Reading an antibody interface, mutation by mutation

The target is a methylated-DNA-[protein]-cysteine S-methyltransferase DNA binding domain-containing protein from Actinomycetes, or possibly one domain of it: MASNDDYAESVLSVVERIPPGRVMTYGAIAEYLGAGGPRQVGSVMSHYGGPVPWHRVVNASGRVVPGHEQEALRRLREEGTPLRGDRVNLREALWWPDESDR

The starting binder is an antibody Fv: VH: QVQLVQSGAEVKKPGASVKVSCKAFGYTFTGHGIHWVRQAPGQGLEWVGWINPPNGKTNYAQKFQGRVTMTRDTSISTAYMELSRLRSDDTAVYYCARQDPSYIGLDIWGQGTMVTVSS VL: DIQMTQSPSSVSASVGDRVTIACRASESIDDDLNWYQQRPGKAPQLLIYAASSLESGVPSRFSGSGSGTDFTLTINSLQPEDFATYYCQQSYDLSRTFGGGTKLEIK

Predicted structure:
Amino acid sequence: MASNDDYAESVLSVVERIPPGRVMTYGAIAEYLGAGGPRQVGSVMSHYGGPVPWHRVVNASGRVVPGHEQEALRRLREEGTPLRGDRVNLREALWWPDESDR
Amino acid sequence: QVQLVQSGAEVKKPGASVKVSCKAFGYTFTGHGIHWVRQAPGQGLEWVGWINPPNGKTNYAQKFQGRVTMTRDTSISTAYMELSRLRSDDTAVYYCARQDPSYIGLDIWGQGTMVTVSS
Amino acid sequence: DIQMTQSPSSVSASVGDRVTIACRASESIDDDLNWYQQRPGKAPQLLIYAASSLESGVPSRFSGSGSGTDFTLTINSLQPEDFATYYCQQSYDLSRTFGGGTKLEIK
């Protein structure tokens, strides 16, 4: 069983790979890792997400991280991320890590 | 033609084990989580757990921890749920379901497998 | 585990009615709420994900709303095929608990 530090490193490693203009949901990160759910991923991001592109992680409805909406949306706009109002357009912006990217 | 096809009905005695299979068709099996959900006669849905097919990692509902084992065989696109030390209140229809590609819900469900536990 | 409470447990309604079903989470689950329809003798079917997004092929008379702890499913202009049991489910935590269900019966 992986430690909490190992899980956190796994989450951050995935987030670092998200390209500009693209996003992942908390649920997609958990599914890719095969562990946890949006709650557990969100906890990692809250505690350790500062040095990674945290603005590229959104919830299942395309909402950006609560409490940092203006900054997250500003960064997403600068990167050309498809938006509809204050939400990410997930149909166009969702990204999934490819094995060829390793 | 995305579908999940489950093994047939089972009748078991208390204390036995049951293993239900769930074969996937029409999509890349390793690209989606497989969840197991049960429903006792006349009752609601109860989440049992899930398995991540590419690496075999599992998460089980606390109620089933220690009695359920979920496995898969990626070469035949099949997931399995085994429930041990059966008791009468395990009588239920057991469903497998695919987590959809956006990780937002269970979009494809198997037809269900009735497991009856009676003495 | 996060407890999901649905109300009412059953509702009687007529074709053409507007029906609202409630689901409450014991703690915040953000928008990670799904709704399922289960017709008698059938497997459940996904209706709504992310609290308010309609699954492909679901009629627009279905809508979902809410965030955090309080969620609703609304069916406008009820049709004969809508008489079924409806379940909410949180997908926020690693355990994916369901509500107890709401049976919608013809009046």

HC and LC denote the binder's heavy and light chains, each numbered sequentially. The site on the target has two characters. Mostly facing HC is a helix bearing acidic Glu31, followed by a glycine-rich loop with accessible backbone. Facing LC are the target's Pro38, Arg39 and Gln40, along with a polar, positively charged patch of Asn59, Ser61, Arg63 and Arg87. All structures and binding effects here are computed, not measured, and may be mistaken.

Q: In round 1, assuming a variant with HC G33A and LC Y92D were built, would it beat the starting design at binding the target?

A: Probably not; it is predicted to fall far short. In the starting design, HC Gly33 hydrogen-bonds through its backbone to target Glu31, while LC Tyr92 rests against target Pro38 and Arg39. The variant cannot be placed reliably on the target, so its contacts offer no explanation. The start remains the running best.

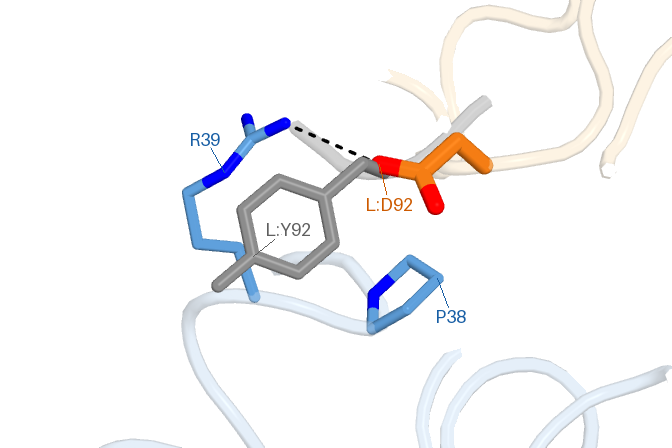
LC Y92D is shown with the old side chain in gray, the new one in orange, and target Pro38 and Arg39 in blue. The close-ups each come from a single predicted structure, whose polar contacts are dashed; only those that persist from model to model count as bonds in the text.

Q: What do HC K57N and HC Q99S do to binding in round 2?

A: They strengthen predicted binding, giving a new running best. HC Asn57 lies against target Gly34, as the lysine does, and adds a hydrogen bond to the backbone of target Leu33. HC Ser99 turns simple contact with target Glu31 into a hydrogen bond. Short polar side chains may fit this close approach better, though the two mutations share the credit.

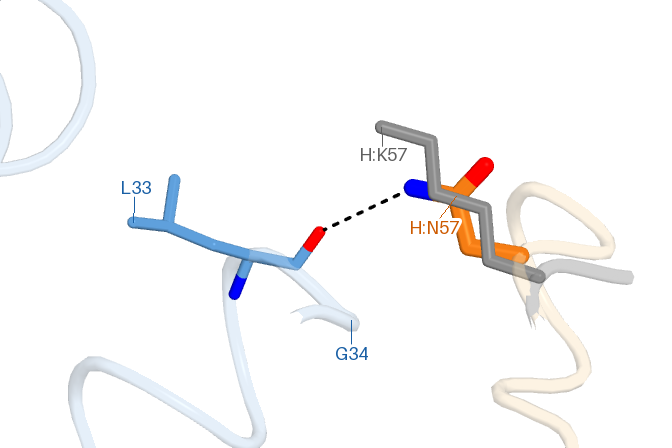
HC K57N is shown with target Leu33 and Gly34.

Q: How's binding affected by LC Y49A and LC Y92L in round 3?

A: Very negatively, by prediction. LC position 49, in the framework, has no consistent target contact before or after. LC Leu92 retains the backbone hydrogen bond and packing with target Arg39 but leaves Pro38. Aromatic rings stack well on proline, which may be what leucine misses.

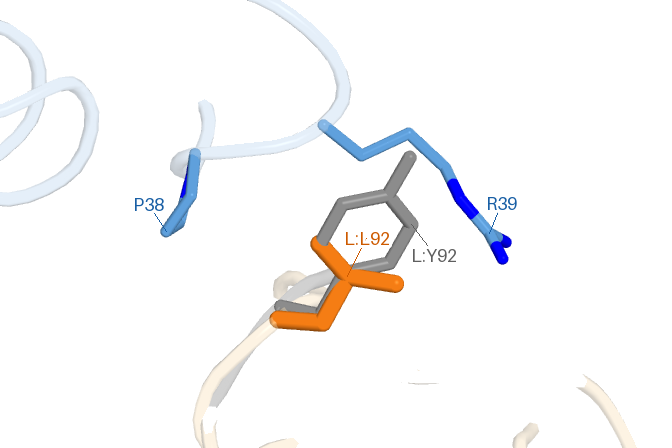
LC Y92L is shown with target Pro38 and Arg39.

Q: If LC D30G and LC D93S were adopted in round 4, would they be worth keeping?

A: No, predicted binding declines sharply. In the running best, LC Asp30 forms a salt bridge with target Arg63, and LC Asp93 does so with target Arg39. No trustworthy bound arrangement emerges for the variant, but removing acids opposite arginines is a plausible cause.

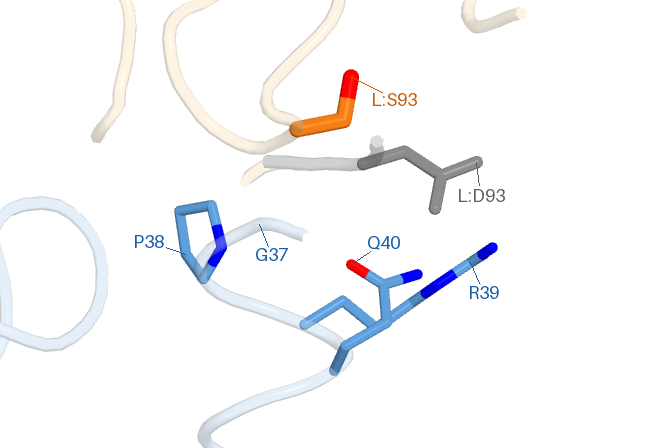
LC D93S appears beside target Gly37, Pro38, Arg39 and Gln40.

Q: Would LC D31E and LC S91R, in round 5, help or hurt the interaction?

A: They are predicted to help, and both enter the running best. LC Glu31 preserves the aspartate's links to target Asn59, Ser61 and Arg63, and its longer side chain also reaches Arg87. Where LC Ser91 only grazes target Pro38, arginine forms a salt bridge with target Glu31. Each mutation finds an opposite charge, so either or both could account for the gain.

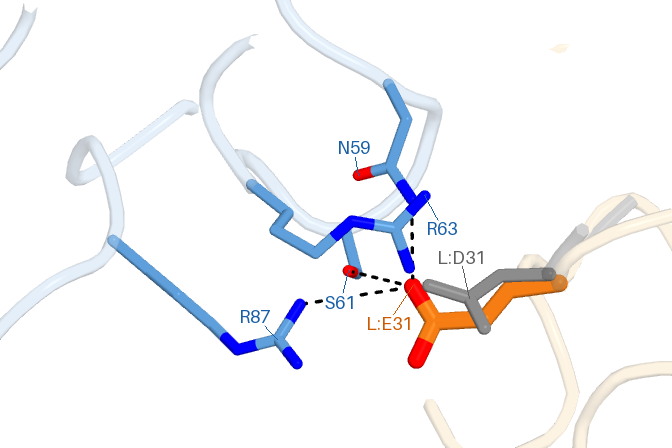
LC D31E is shown with target Asn59, Ser61, Arg63 and Arg87.

Q: Assuming round 6's variant, HC N52T with LC L94T, were built, would it beat the running best?

A: Probably not; they are predicted to be about even, and the running best stays. HC Thr52 hydrogen-bonds to the target backbone at Glu31 instead of Tyr32. LC Thr94 still meets target Gly36 but lets go of Gln40. Both positions seem to allow some variation.

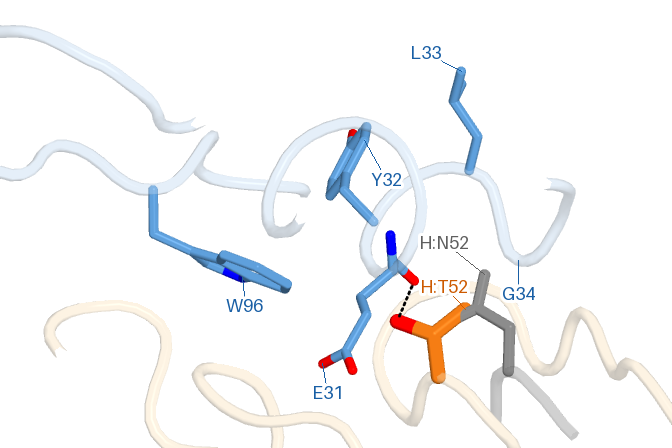
HC N52T appears with target Glu31 through Gly34, and Trp96.

Q: What do LC E31D and LC Y92D do to binding in round 7?

A: They greatly weaken it in the model. The shorter LC Asp31 holds only target Ser61, losing Asn59, Arg63 and Arg87. LC Asp92 gains a salt bridge to target Arg39 but gives up Pro38, while LC Asp30 and Asp93 lose their own salt bridges. The new charge pair appears to be poor compensation.

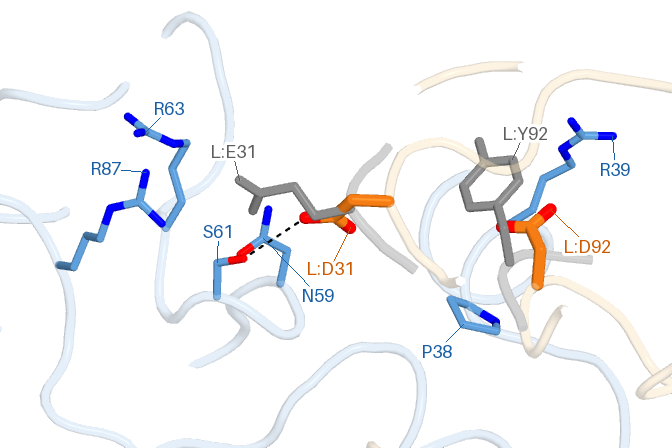
LC Y92D and LC E31D are shown with target Pro38, Arg39, Asn59, Ser61, Arg63 and Arg87.

Q: How's binding affected by LC Y92E and LC L94H in round 8?

A: The predicted effect is strongly negative. LC Glu92 also trades contact with target Pro38 for a salt bridge to Arg39, and LC Asp93 again loses its bridge, suggesting that the neighboring acids compete. LC His94 stays against target Gly36 but lacks the leucine's contact with Gln40.

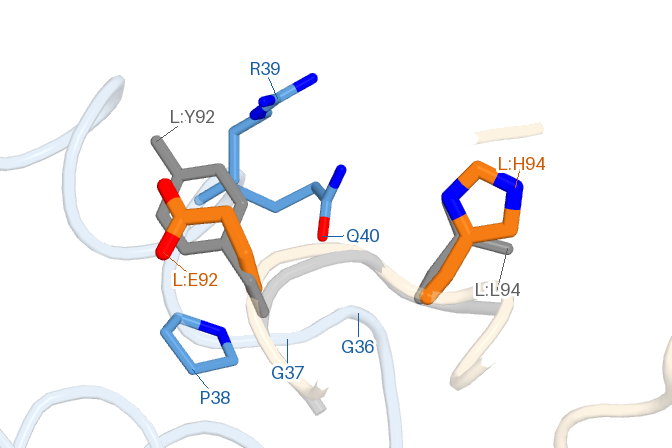
LC Y92E and LC L94H appear with target Gly36 through Gln40.

Q: If HC S102K and HC I104L were adopted in round 9, would they be worth keeping?

A: Yes, predicted binding improves, and this becomes the running best. HC Ile104 has no lasting target contact at this stage, whereas leucine settles against Gly27, Ala28 and Glu31 on the target helix. Branching farther from the backbone may suit that shallow surface. HC Lys102 lies against target Leu94, as the serine does, and HC Tyr103 now joins it. The leucine makes the clearer structural change, but its effect is not isolated.

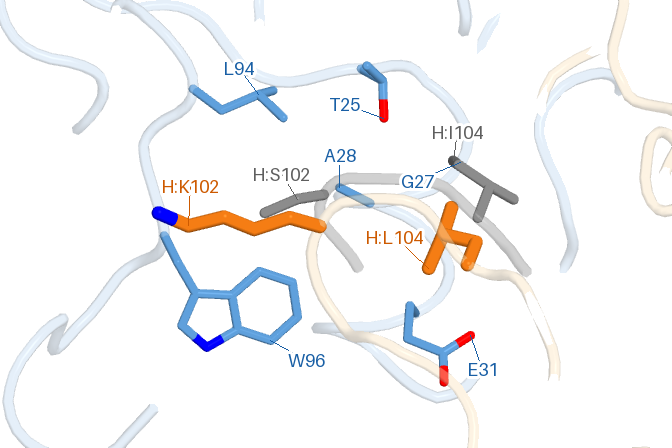
HC I104L and HC S102K are shown with target Thr25, Gly27, Ala28, Glu31, Leu94 and Trp96.

Q: Would HC N59R and HC K102Y help or hurt in round 10?

A: They are expected to hurt badly. HC Asn59 hydrogen-bonds to the backbone of target Gly34, while arginine finds no stable partner on the target, perhaps being too long. HC Tyr102 keeps the contact with target Leu94. The lost bond may matter, but the contacts hardly explain so large a drop.

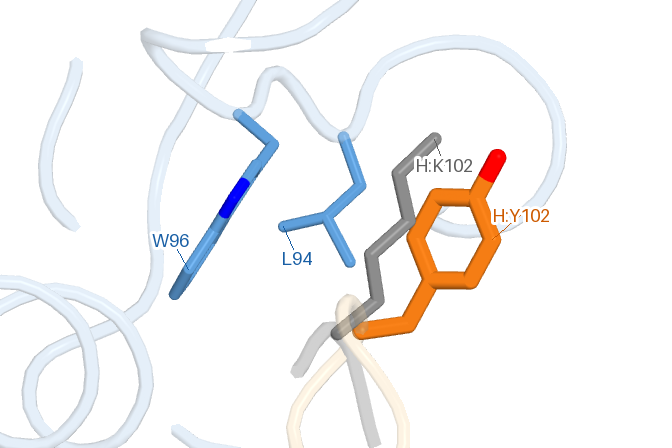
HC K102Y appears beside target Leu94 and Trp96.

Q: Assuming a variant with HC P54E and HC L104H were built for round 11, would it beat the running best?

A: Probably not; its computed binding falls short. Neither residue at HC position 54 engages the target consistently. HC His104 still touches target Gly27 and Ala28 but no longer Glu31. A flat, polar ring may follow the helix less well than leucine, although losing the proline could also loosen CDR-H2.

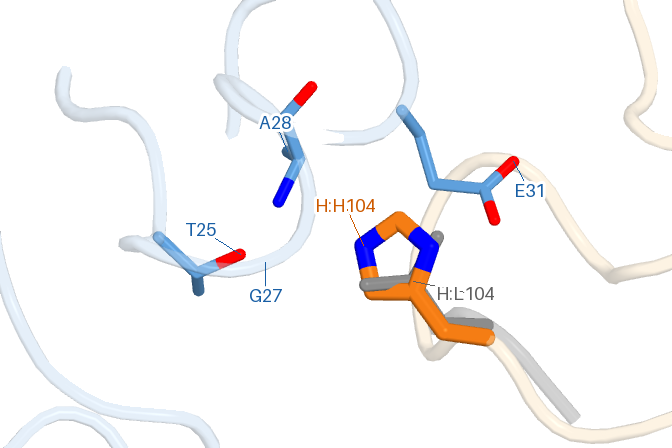
HC L104H is shown with target Thr25, Gly27, Ala28 and Glu31.

Q: What do LC R91H and LC Y92D do to binding in round 12?

A: They weaken predicted binding severely. LC His91 loses the arginine's salt bridge to target Glu31 and merely brushes Pro38. LC Asp92 again leaves target Pro38 and pairs with Arg39 in place of LC Asp93. CDR-L3 thus surrenders both charge pairing and ring packing, and both losses may contribute.

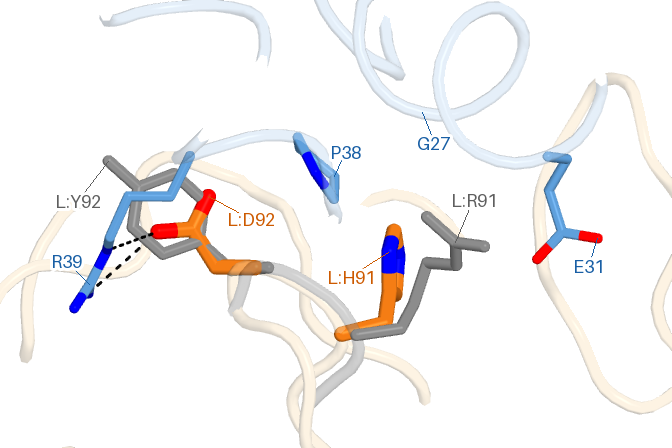
LC Y92D and LC R91H appear with target Gly27, Glu31, Pro38 and Arg39.

Q: How's binding affected by HC K102W and LC R96L in round 13?

A: Negatively, in the model. HC Trp102 keeps target Leu94, adding contact with target Arg102 and a backbone hydrogen bond to Thr25. However, LC Leu96 cannot supply the arginine's hydrogen bond to the backbone of target Gly36, and the CDR-H2 contacts shift. The extra bulk apparently does not offset those disturbances.

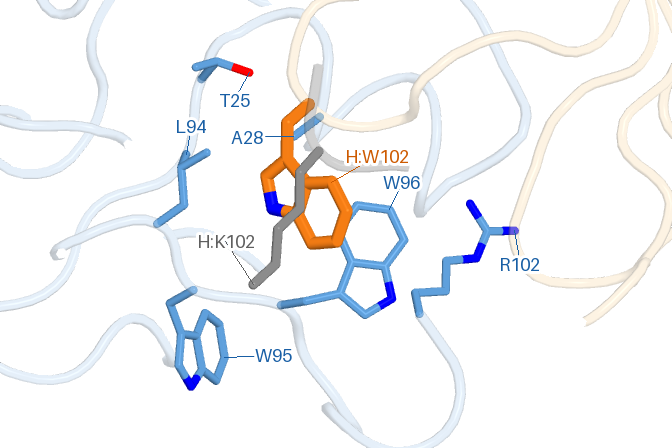
HC K102W is shown with target residues including Thr25, Leu94, Trp96 and Arg102.

Q: If HC P101A and LC D93T were adopted in round 14, would they be worth keeping?

A: No, binding is expected to decline. HC Ala101 only skims target Trp96, where proline sits snugly. LC Thr93 remains against target Arg39 but loses the salt bridge and the hydrogen bond to Gln40. Touching the arginine is probably no substitute for matching its charge, though the lost proline may count too.

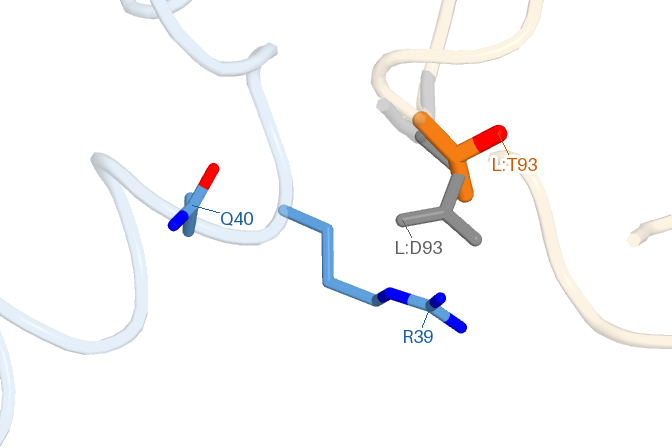
LC D93T appears beside target Arg39 and Gln40.

Q: Would HC W50R and LC Y92I help or hurt the interaction in round 15?

A: Hurt, and by a wide predicted margin. HC Trp50 covers target Glu31 and Gly34; arginine instead bridges to that glutamate and hydrogen-bonds to the target backbone at Ala30 and Gly36. Meanwhile LC Arg91 and Asp93 lose their salt bridges, and LC Ile92 misses target Pro38. The new polar contacts seem to come at the expense of existing ones and of aromatic packing.

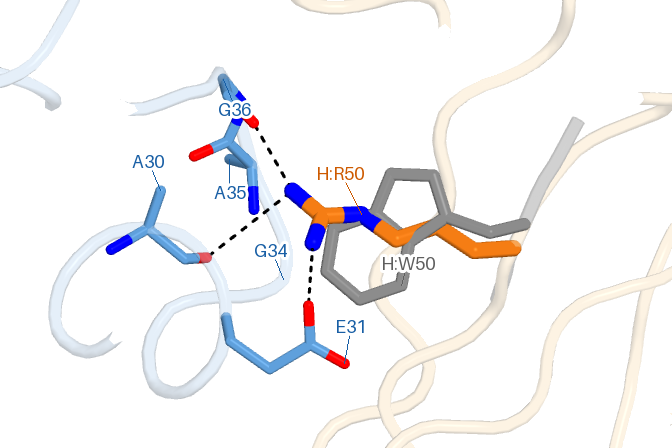
HC W50R is shown with target Ala30, Glu31, Gly34, Ala35 and Gly36.

Q: Assuming round 16's variant, HC T58N with LC D93H, were built, would it beat the running best?

A: Probably not; it is predicted to bind more weakly. HC position 58 stays at the fringe, near target Gly34. LC His93 hydrogen-bonds to target Arg39 but lacks the aspartate's salt bridge and its bond to Gln40, again suggesting that negative charge is useful here.

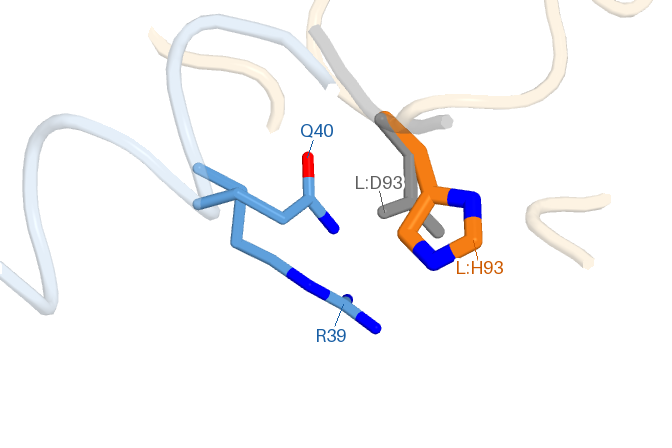
LC D93H is shown with target Arg39 and Gln40.

Q: What do HC N55S and LC Y92N do to binding in round 17?

A: They weaken modelled binding. The shorter HC Ser55 no longer reaches the backbone of target Leu33. LC Asn92 keeps the backbone link to target Arg39 and adds a side-chain hydrogen bond, but contact with Pro38 disappears. Either loss could be responsible.

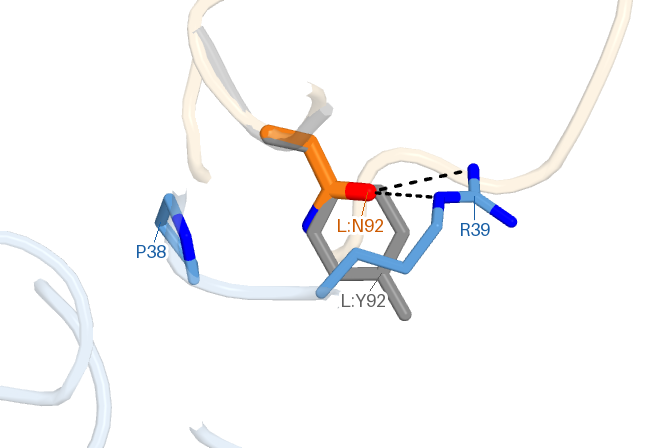
LC Y92N appears beside target Pro38 and Arg39.

Q: How's binding affected by HC S99I and HC K102S in round 18?

A: It isn't, really, by prediction, so the running best stays. HC Ile99 leans on target Glu31 instead of hydrogen-bonding to it, and LC Arg96 picks up a salt bridge to that glutamate. HC Ser102 retains only a glancing contact with target Leu94. Neither replaced side chain looks essential, although the new bridge may mask a loss.

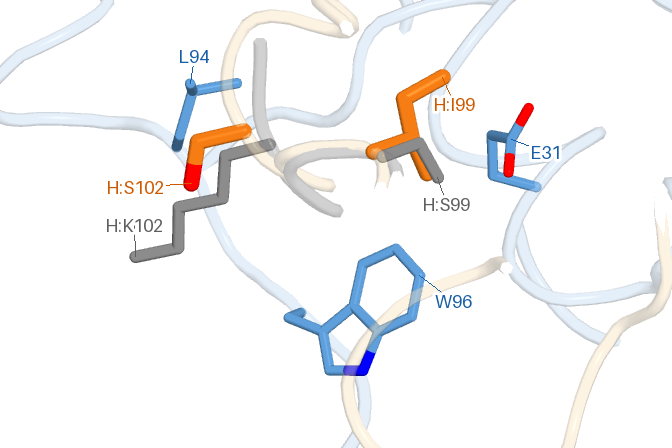
HC K102S and HC S99I are shown with target Glu31, Leu94 and Trp96.

The best design overall comes from round 9 and is predicted to bind far better than the start. It carries HC K57N, Q99S, S102K and I104L, together with LC D31E and S91R.

Its sequence is: VH: QVQLVQSGAEVKKPGASVKVSCKAFGYTFTGHGIHWVRQAPGQGLEWVGWINPPNGNTNYAQKFQGRVTMTRDTSISTAYMELSRLRSDDTAVYYCARSDPKYLGLDIWGQGTMVTVSS VL: DIQMTQSPSSVSASVGDRVTIACRASESIDEDLNWYQQRPGKAPQLLIYAASSLESGVPSRFSGSGSGTDFTLTINSLQPEDFATYYCQQRYDLSRTFGGGTKLEIK

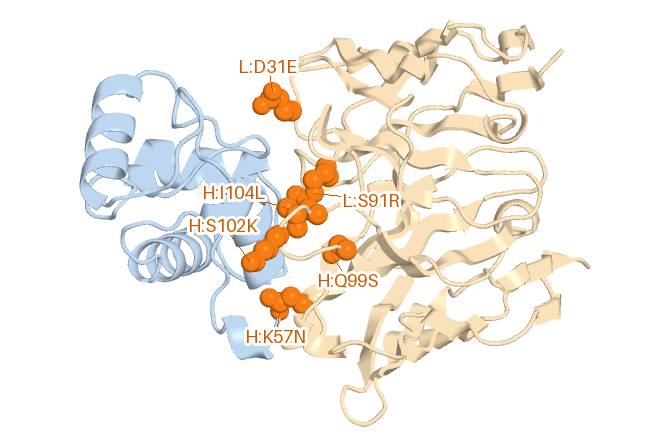
The whole final complex shows the target in pale blue and the binder in pale orange, with side chains that differ from the start as orange spheres.

Because the mutations come in pairs, what this target wants at any single position is an inference. On the light chain, the predictions favor well-placed charges: acids at LC 30, 31 and 93 facing target Arg63, Arg87 and Arg39, respectively, and arginine at LC 91 facing target Glu31. Most consistently, they favor tyrosine at LC 92, against target Pro38. Every variant with an acidic, aliphatic or small polar replacement there fares worse.

Along the target backbone from Tyr32 to Gly36, the predictions favor hydrogen-bonding side chains: asparagines at HC 55, 57 and 59, asparagine or threonine at HC 52, and arginine at LC 96. Against the helix, they favor packing by HC Trp50 and Leu104. HC 99, HC 102 and LC 94 appear more forgiving, though neither variant with an aromatic at HC 102 keeps pace. The predictions argue against removing the acids that face target arginines, crowding a similar charge beside an existing salt bridge, and giving up aromatic packing for an extra polar contact.